# An antibody Fv against an archaeal zinc finger protein

The starting design is an antibody Fv whose loops lie across the helices and loops of a small CPxCG-related zinc finger protein from Archaea.

Target: MTDDTDPQVPIICEECGTETSVPLSDVGDQLETHNENRHDGEECAEIEPALKSQIQDLVAKDIGLLE

Starting design: VH: QVHLQQSGAELMKPGASVKISCKATGYSISGKRIEWVKQRPGHGLEWLGEINSGDGRTHYNEKFKGKATFTTDTSSNTAYMQLSSLTSEDSAVYYCSRFDYFLGFPYWGQGTSVTVSS VL: DIVMTQATPSIPVTPGESVSISCRSNKSVLARNGYNLLYWFLQRPGQSPRLLIFRASNRLSGVPDRFSGSGSGTAFTLRISRVEAADVGIYFCLQKHKHTFTFGAGTKLELK

Backbone model:
Amino acid sequence: MTDDTDPQVPIICEECGTETSVPLSDVGDQLETHNENRHDGEECAEIEPALKSQIQDLVAKDIGLLE
Amino acid sequence: QVHLQQSGAELMKPGASVKISCKATGYSISGKRIEWVKQRPGHGLEWLGEINSGDGRTHYNEKFKGKATFTTDTSSNTAYMQLSSLTSEDSAVYYCSRFDYFLGFPYWGQGTSVTVSS
Amino acid sequence: DIVMTQATPSIPVTPGESVSISCRSNKSVLARNGYNLLYWFLQRPGQSPRLLIFRASNRLSGVPDRFSGSGSGTAFTLRISRVEAADVGIYFCLQKHKHTFTFGAGTKLELK
């Protein structure tokens, strides 16, 4: 059950109906890219609300500001 | 550990051009956005723009269109900013930073001082 | 045409005091997805800016809990309890709106 695979994070966009999963290491850039490509930069996409707080902690750790 | 190492200080003459590098270690810039920021004493921080190293897409602050040009070289994991037609108003410290949607600008380079003199 | 205003350019403090730094936007920071894309940074003398608070109220790992952010929409506050000497420097707010970023002019925290 141990793995180093990049966990998948569900994202949704109510404006265009998108529901998909993206790698944790890319989730911030993928949200920005979705908004750029689909919504002319409007901030529409978000992490699945039920998981938002859990995933935010993992994103902060993945970025590695701890040294 | 993520680190952004910028090129050294530059002393330039008016009308010249300068190219500043920002080398990333601890992550691949491929598919990531690099932000550029200008800081002059007494003028605070100004966002110059960004480049997405994945597709080359750029967004420039309108004030700096034509002044700054962004490029990347993913094989060397390095972002570049070129400043053209230098004037004394371009004398500043320039920073690169990694964009993150949640954290904003979590990593900053050490800054590159550009001094334009006659 | 976003304008971020930090109305107080400098705040003198004595170690142990608590202070509040305000940041106001002329347009709402609250995005359609419900995120307040507002960030707080500290720039110590001779150093690069350092992230403290993201999305208005979330403290970055490693930042002491005496730092807290609050606010929504157009008005935001960074509160620092029991100021220490290491807290001196310039505090900036930053807003993301679509593809663009706008900084406040900064508030300098300095020892009396």

HC and LC mark the binder's heavy and light chains, each numbered sequentially rather than by an antibody scheme. In CDR-H3, HC Y101 and F102 rest against target G28 and L31, while HC L103, P106 and Y107 gather around target I63. Basic residues on both chains meet the target's acidic side chains, and CDR-L1 follows the loop around target E43. Every structure and binding effect described here comes from computation, not measurement.

## The acidic surface and its borders

What does LC R32→N do in CDR-L1? It is predicted to be harmless but no help, and is not kept. Arginine forms salt bridges with target E15 and E42, whereas the shorter asparagine only grazes E42 and E43. Those bridges seem to be worth little, as is common for charge pairs exposed to water.

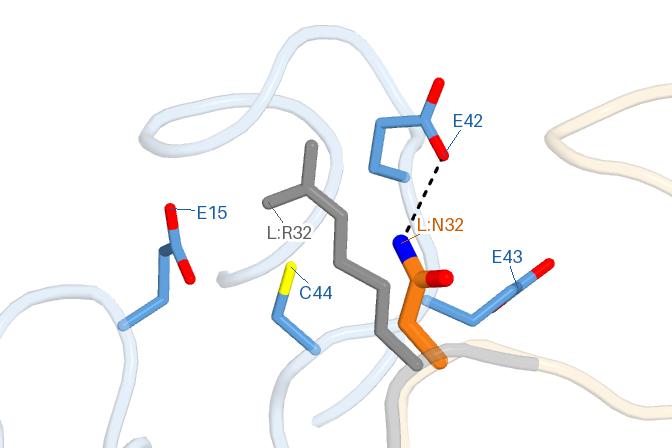
LC R32→N near target E15, E42, E43 and C44, with the old side chain gray, the new one orange and target residues blue. In every panel, a dashed line is a polar contact in that particular model; only those that persist from model to model count as bonds in the text.

And HC K32→Y, in CDR-H1? The modelled interface deteriorates, so lysine stays. Tyrosine replaces neither its salt bridge to target D26 nor its hydrogen bond to the target S25 backbone. Neighbouring HC R33 also trades target D29 and T33 for E32, so the cost may be spread along the loop.

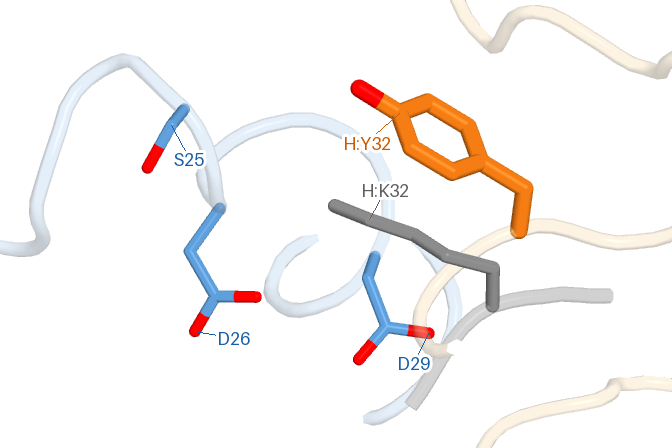
HC K32→Y with target S25, D26 and D29.

How does the pair HC E50→W / HC P106→S fare? This variant is expected to be a weaker binder and is dropped. Tryptophan lies against target E36 and removes a negative charge near E32 and E36, which looks sensible. Serine, however, gives up proline's contact with target I63 and L65. That hydrophobic loss could outweigh the electrostatic relief, but the trial cannot separate the substitutions.

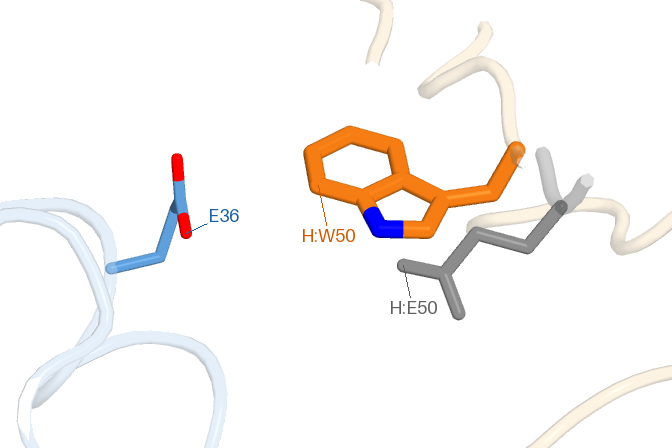
HC E50→W with target E36.

Does LC K98→R matter in CDR-L3? The prediction hardly moves, and lysine is retained. Both residues touch target G41, pair with E42 and hydrogen-bond through their backbone to E43. Arginine adds a salt bridge and a hydrogen bond to target D40, with no evident return.

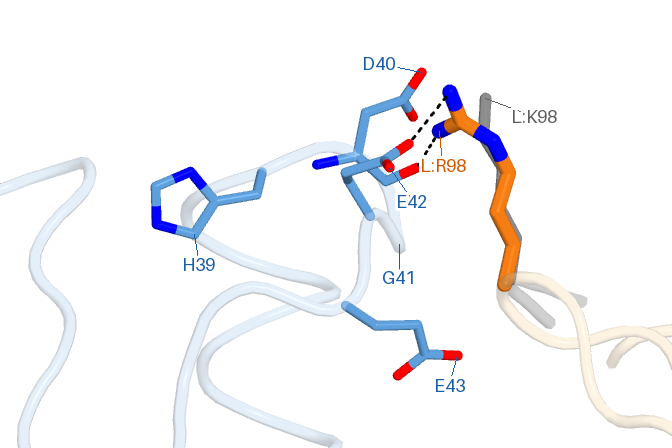
LC K98→R with target H39, D40, G41, E42 and E43.

## Along the target's helices

What happens with HC F99→L / HC Y107→R, at opposite ends of CDR-H3? Together they are predicted to be harmless, and the starting design remains the running best. Leucine loosens the contact with target E32. Arginine still leans on target I63, but loses tyrosine's contact with L65 and its hydrogen bonds to the backbone of I63 through L65. Those bonds appear dispensable in this pairing.

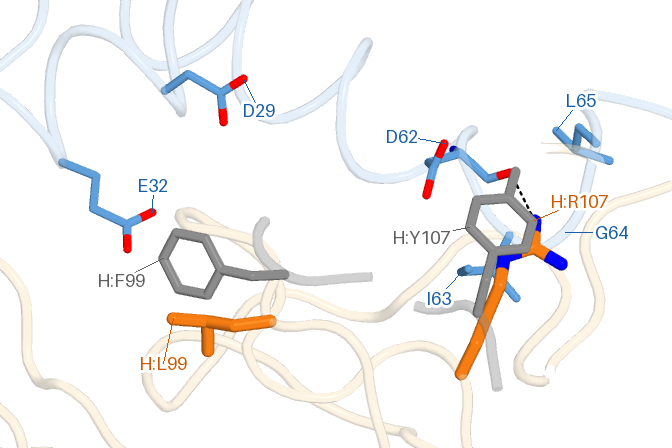
HC F99→L / HC Y107→R with target D29, E32, D62, I63, G64 and L65.

What if LC Y35→E puts an acid into CDR-L1? The modelled interface improves, and this becomes the running best. Tyrosine rests against target E46 and K52, while glutamate forms a salt bridge with K52. Matching that local positive charge plausibly explains the gain, even on so acidic a target. Elsewhere, HC F102 picks up target V27 and HC K32 releases target S25 and D26, so those particular lysine contacts seem not to be essential.

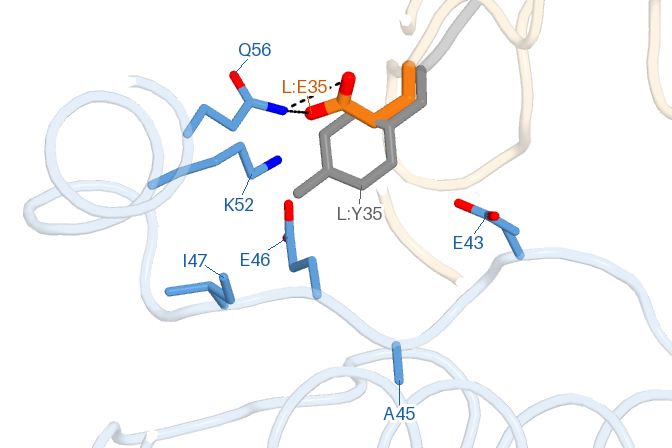
LC Y35→E with target E43, A45, E46, I47, K52 and Q56.

Would LC L60→F make a difference in CDR-L2? Predicted binding is about the same, so leucine stays. In the running best it touches target I63, whereas phenylalanine finds no lasting partner. A larger side chain does not necessarily make more contact.

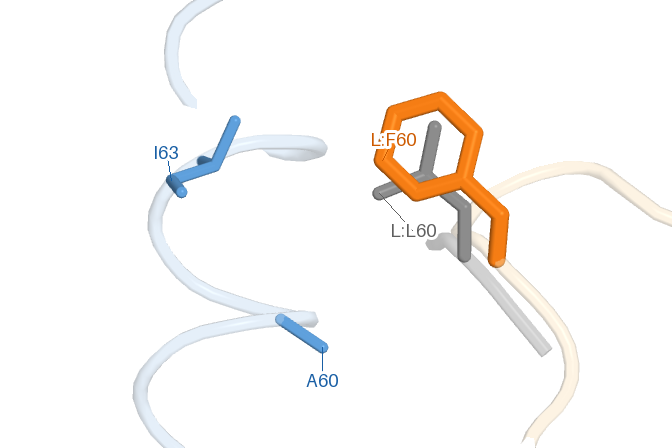
LC L60→F with target A60 and I63.

What comes of HC L103→F / LC R55→Y? The result is expected to be a stronger binder, and both substitutions are carried forward. Leucine touches target V59 and I63, and phenylalanine extends that coverage to A60 and L65. On the LC, arginine's current salt bridge with target E43 gives way to a tyrosine that just brushes Q56. Fuller burial of the hydrophobic patch is a likely explanation, although neither substitution is tested alone and HC Y101 also gains a hydrogen bond to target N35.

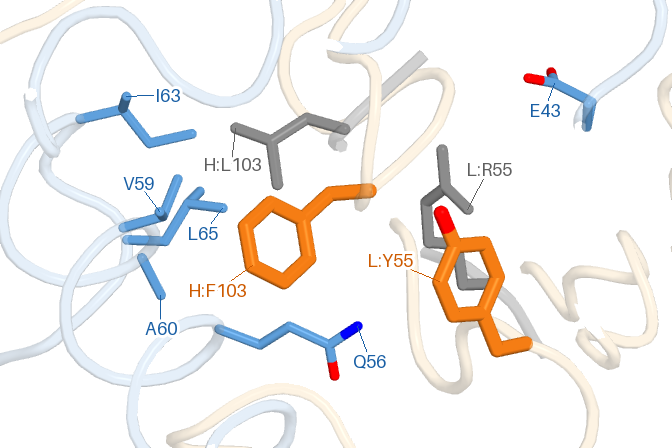
HC L103→F / LC R55→Y with target E43, Q56, V59, A60, I63 and L65.

How about HC Y107→N / LC F54→L? This pair is predicted to be very harmful and is discarded. Tyrosine lies on target L65 and hydrogen-bonds to the backbone of I63 and G64, while asparagine merely skims E67. The LC framework substitution loses a faint contact with target Q56. HC Y101 also loses its hydrogen bonds to target N35 and E43, suggesting a wider disturbance that either substitution could cause.

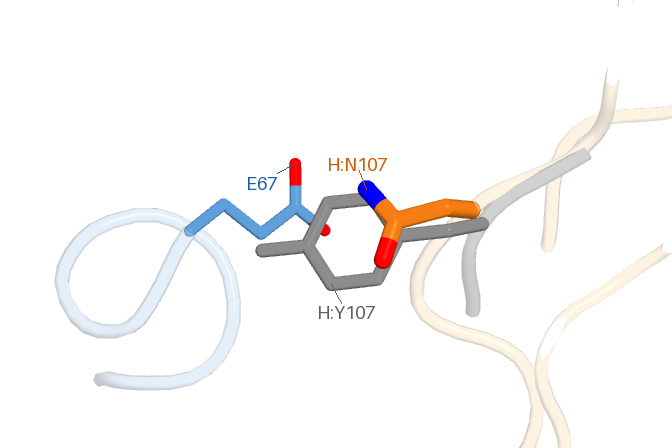
HC Y107→N with target E67, the old binder laid onto the new pose.

## CDR-H3 and the loops around it

What does HC Y101→D do? The modelled interface deteriorates sharply, and tyrosine is kept. Its ring contacts target G28, L31, E32 and E43, and it hydrogen-bonds to N35 and E43. Aspartate holds only G28 and brings a negative charge close to target E32. Lost packing, lost hydrogen bonds and repulsion probably add up.

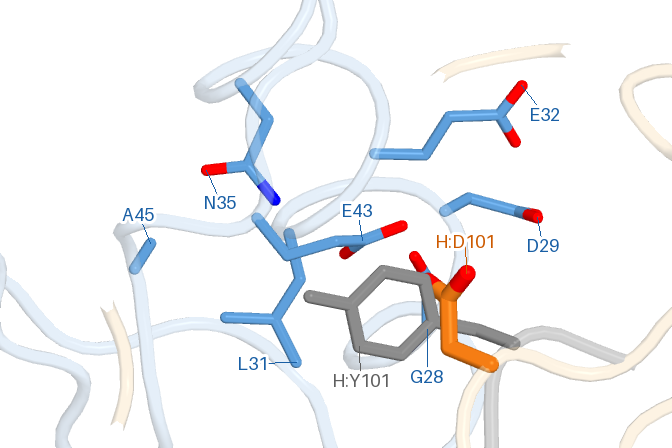
HC Y101→D with target G28, D29, L31, E32, N35, E43 and A45.

And an aspartate in CDR-L1, through LC N36→D? This one is predicted to be harmless, though it is not adopted. Neither side chain engages the target consistently, which may be why the added charge makes so little difference.

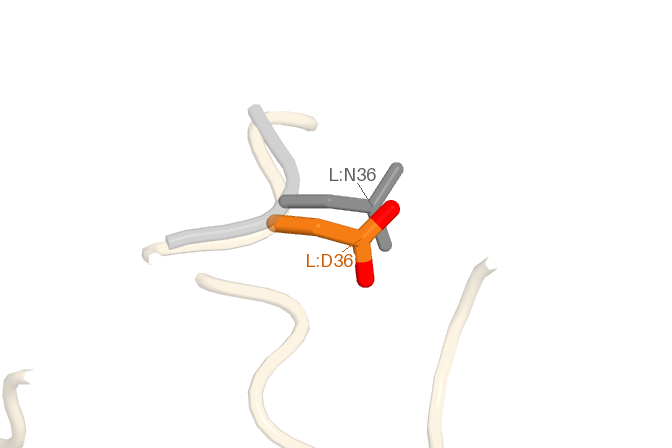
LC N36→D, with no target residue close enough to be drawn.

What follows from HC R33→L / LC K96→N? A weaker binder is expected, so the running best stands. Arginine forms a salt bridge with target E32, and lysine with E43. Leucine falls out of contact, and asparagine scarcely reaches E43. At least one of these charge pairs probably matters, but the trial cannot say which.

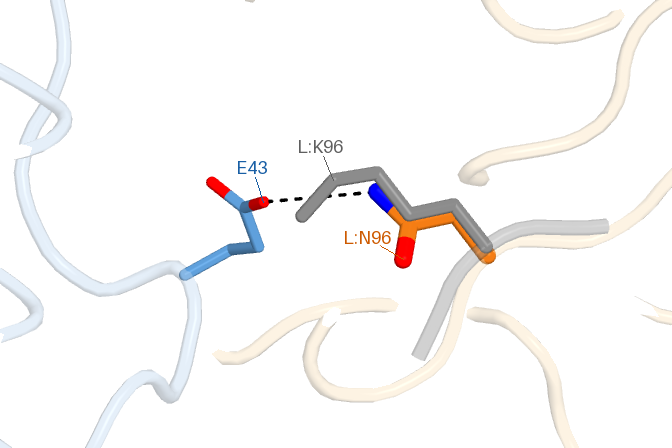
LC K96→N with target E43.

What if HC F99→G removes a side chain altogether? The substitution is predicted to be helpful and joins the running best. Phenylalanine by now only grazes target E32, glycine makes no persistent contact, and LC A31 loses touch with target E43. The contacts do not explain the gain. Glycine might give the loop room or flexibility that phenylalanine and leucine do not, but that is conjecture.

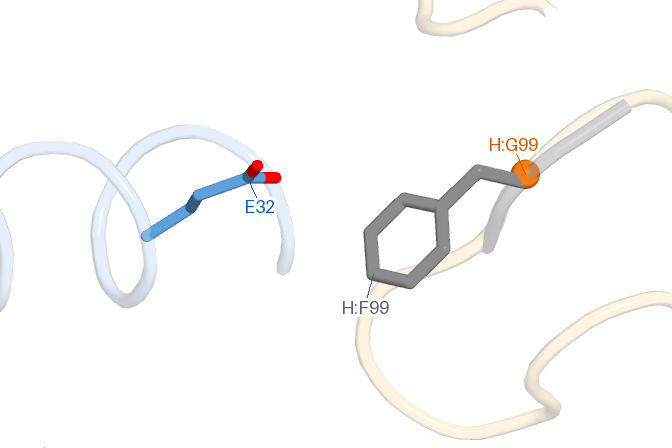
HC F99→G with target E32.

How much does an added hydroxyl matter in HC F102→Y? It is predicted to be very harmful, and phenylalanine remains. That ring nestles among target V27, G28, L31, I47, Q56 and V59, whereas tyrosine keeps only I47 and V59. This largely nonpolar pocket probably lacks the space or the hydrogen-bond partner that a buried hydroxyl needs.

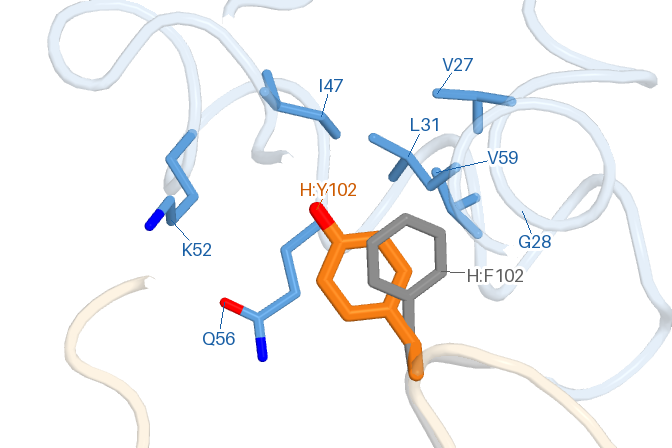
HC F102→Y with target V27, G28, L31, I47, K52, Q56 and V59.

Where does HC Y107→L / LC L37→R lead? The modelled interface is about as good as before, and neither substitution is kept. The HC leucine preserves contact with target L65 without tyrosine's hydrogen bonds to the backbone, and the LC arginine adds a salt bridge to an existing contact with target E43. Both may be neutral, or a loss and a gain may cancel.

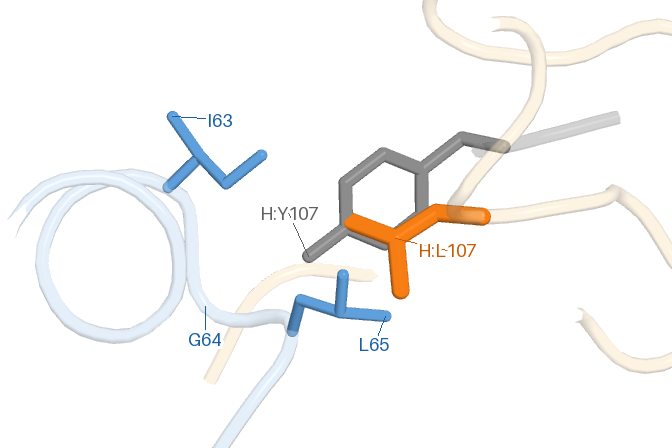
HC Y107→L with target I63, G64 and L65.

## The whole interface

The best design carries HC F99→G / HC L103→F / LC Y35→E / LC R55→Y. It is expected to be a much stronger binder than the starting design, and its interface is predicted with confidence.

Final design: VH: QVHLQQSGAELMKPGASVKISCKATGYSISGKRIEWVKQRPGHGLEWLGEINSGDGRTHYNEKFKGKATFTTDTSSNTAYMQLSSLTSEDSAVYYCSRGDYFFGFPYWGQGTSVTVSS VL: DIVMTQATPSIPVTPGESVSISCRSNKSVLARNGENLLYWFLQRPGQSPRLLIFYASNRLSGVPDRFSGSGSGTAFTLRISRVEAADVGIYFCLQKHKHTFTFGAGTKLELK

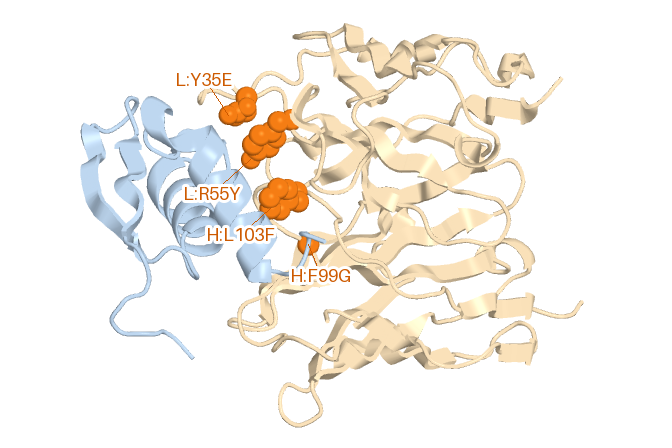
The final complex, with the target pale blue, the binder pale orange and side chains that differ from the start as orange spheres.

So what does this target want? The predictions favor an aromatic core in CDR-H3: tyrosine at HC 101 to pack and hydrogen-bond near target N35 and E43, and phenylalanine at HC 102 for the pocket around target L31, I47 and V59. Phenylalanine at HC 103, favored together with LC Y55, covers the patch from target V59 to L65. HC P106 and Y107 continue that cover. In paired trials, arginine and leucine at HC 107 stay on the patch and are tolerated. At HC 99, glycine is preferred to phenylalanine.

Around this core, the predictions favor charges matched to their immediate neighbours: glutamate at LC 35 for target K52, and basic residues at HC 33 and LC 96 for target E32 and E43. Lysine is preferred to tyrosine at HC 32, while extra salt bridges to the target's D40 to E43 loop bring no clear benefit. The predictions argue most strongly against aspartate at HC 101, a hydroxyl on the ring at HC 102, and the pairing of HC N107 with LC L54.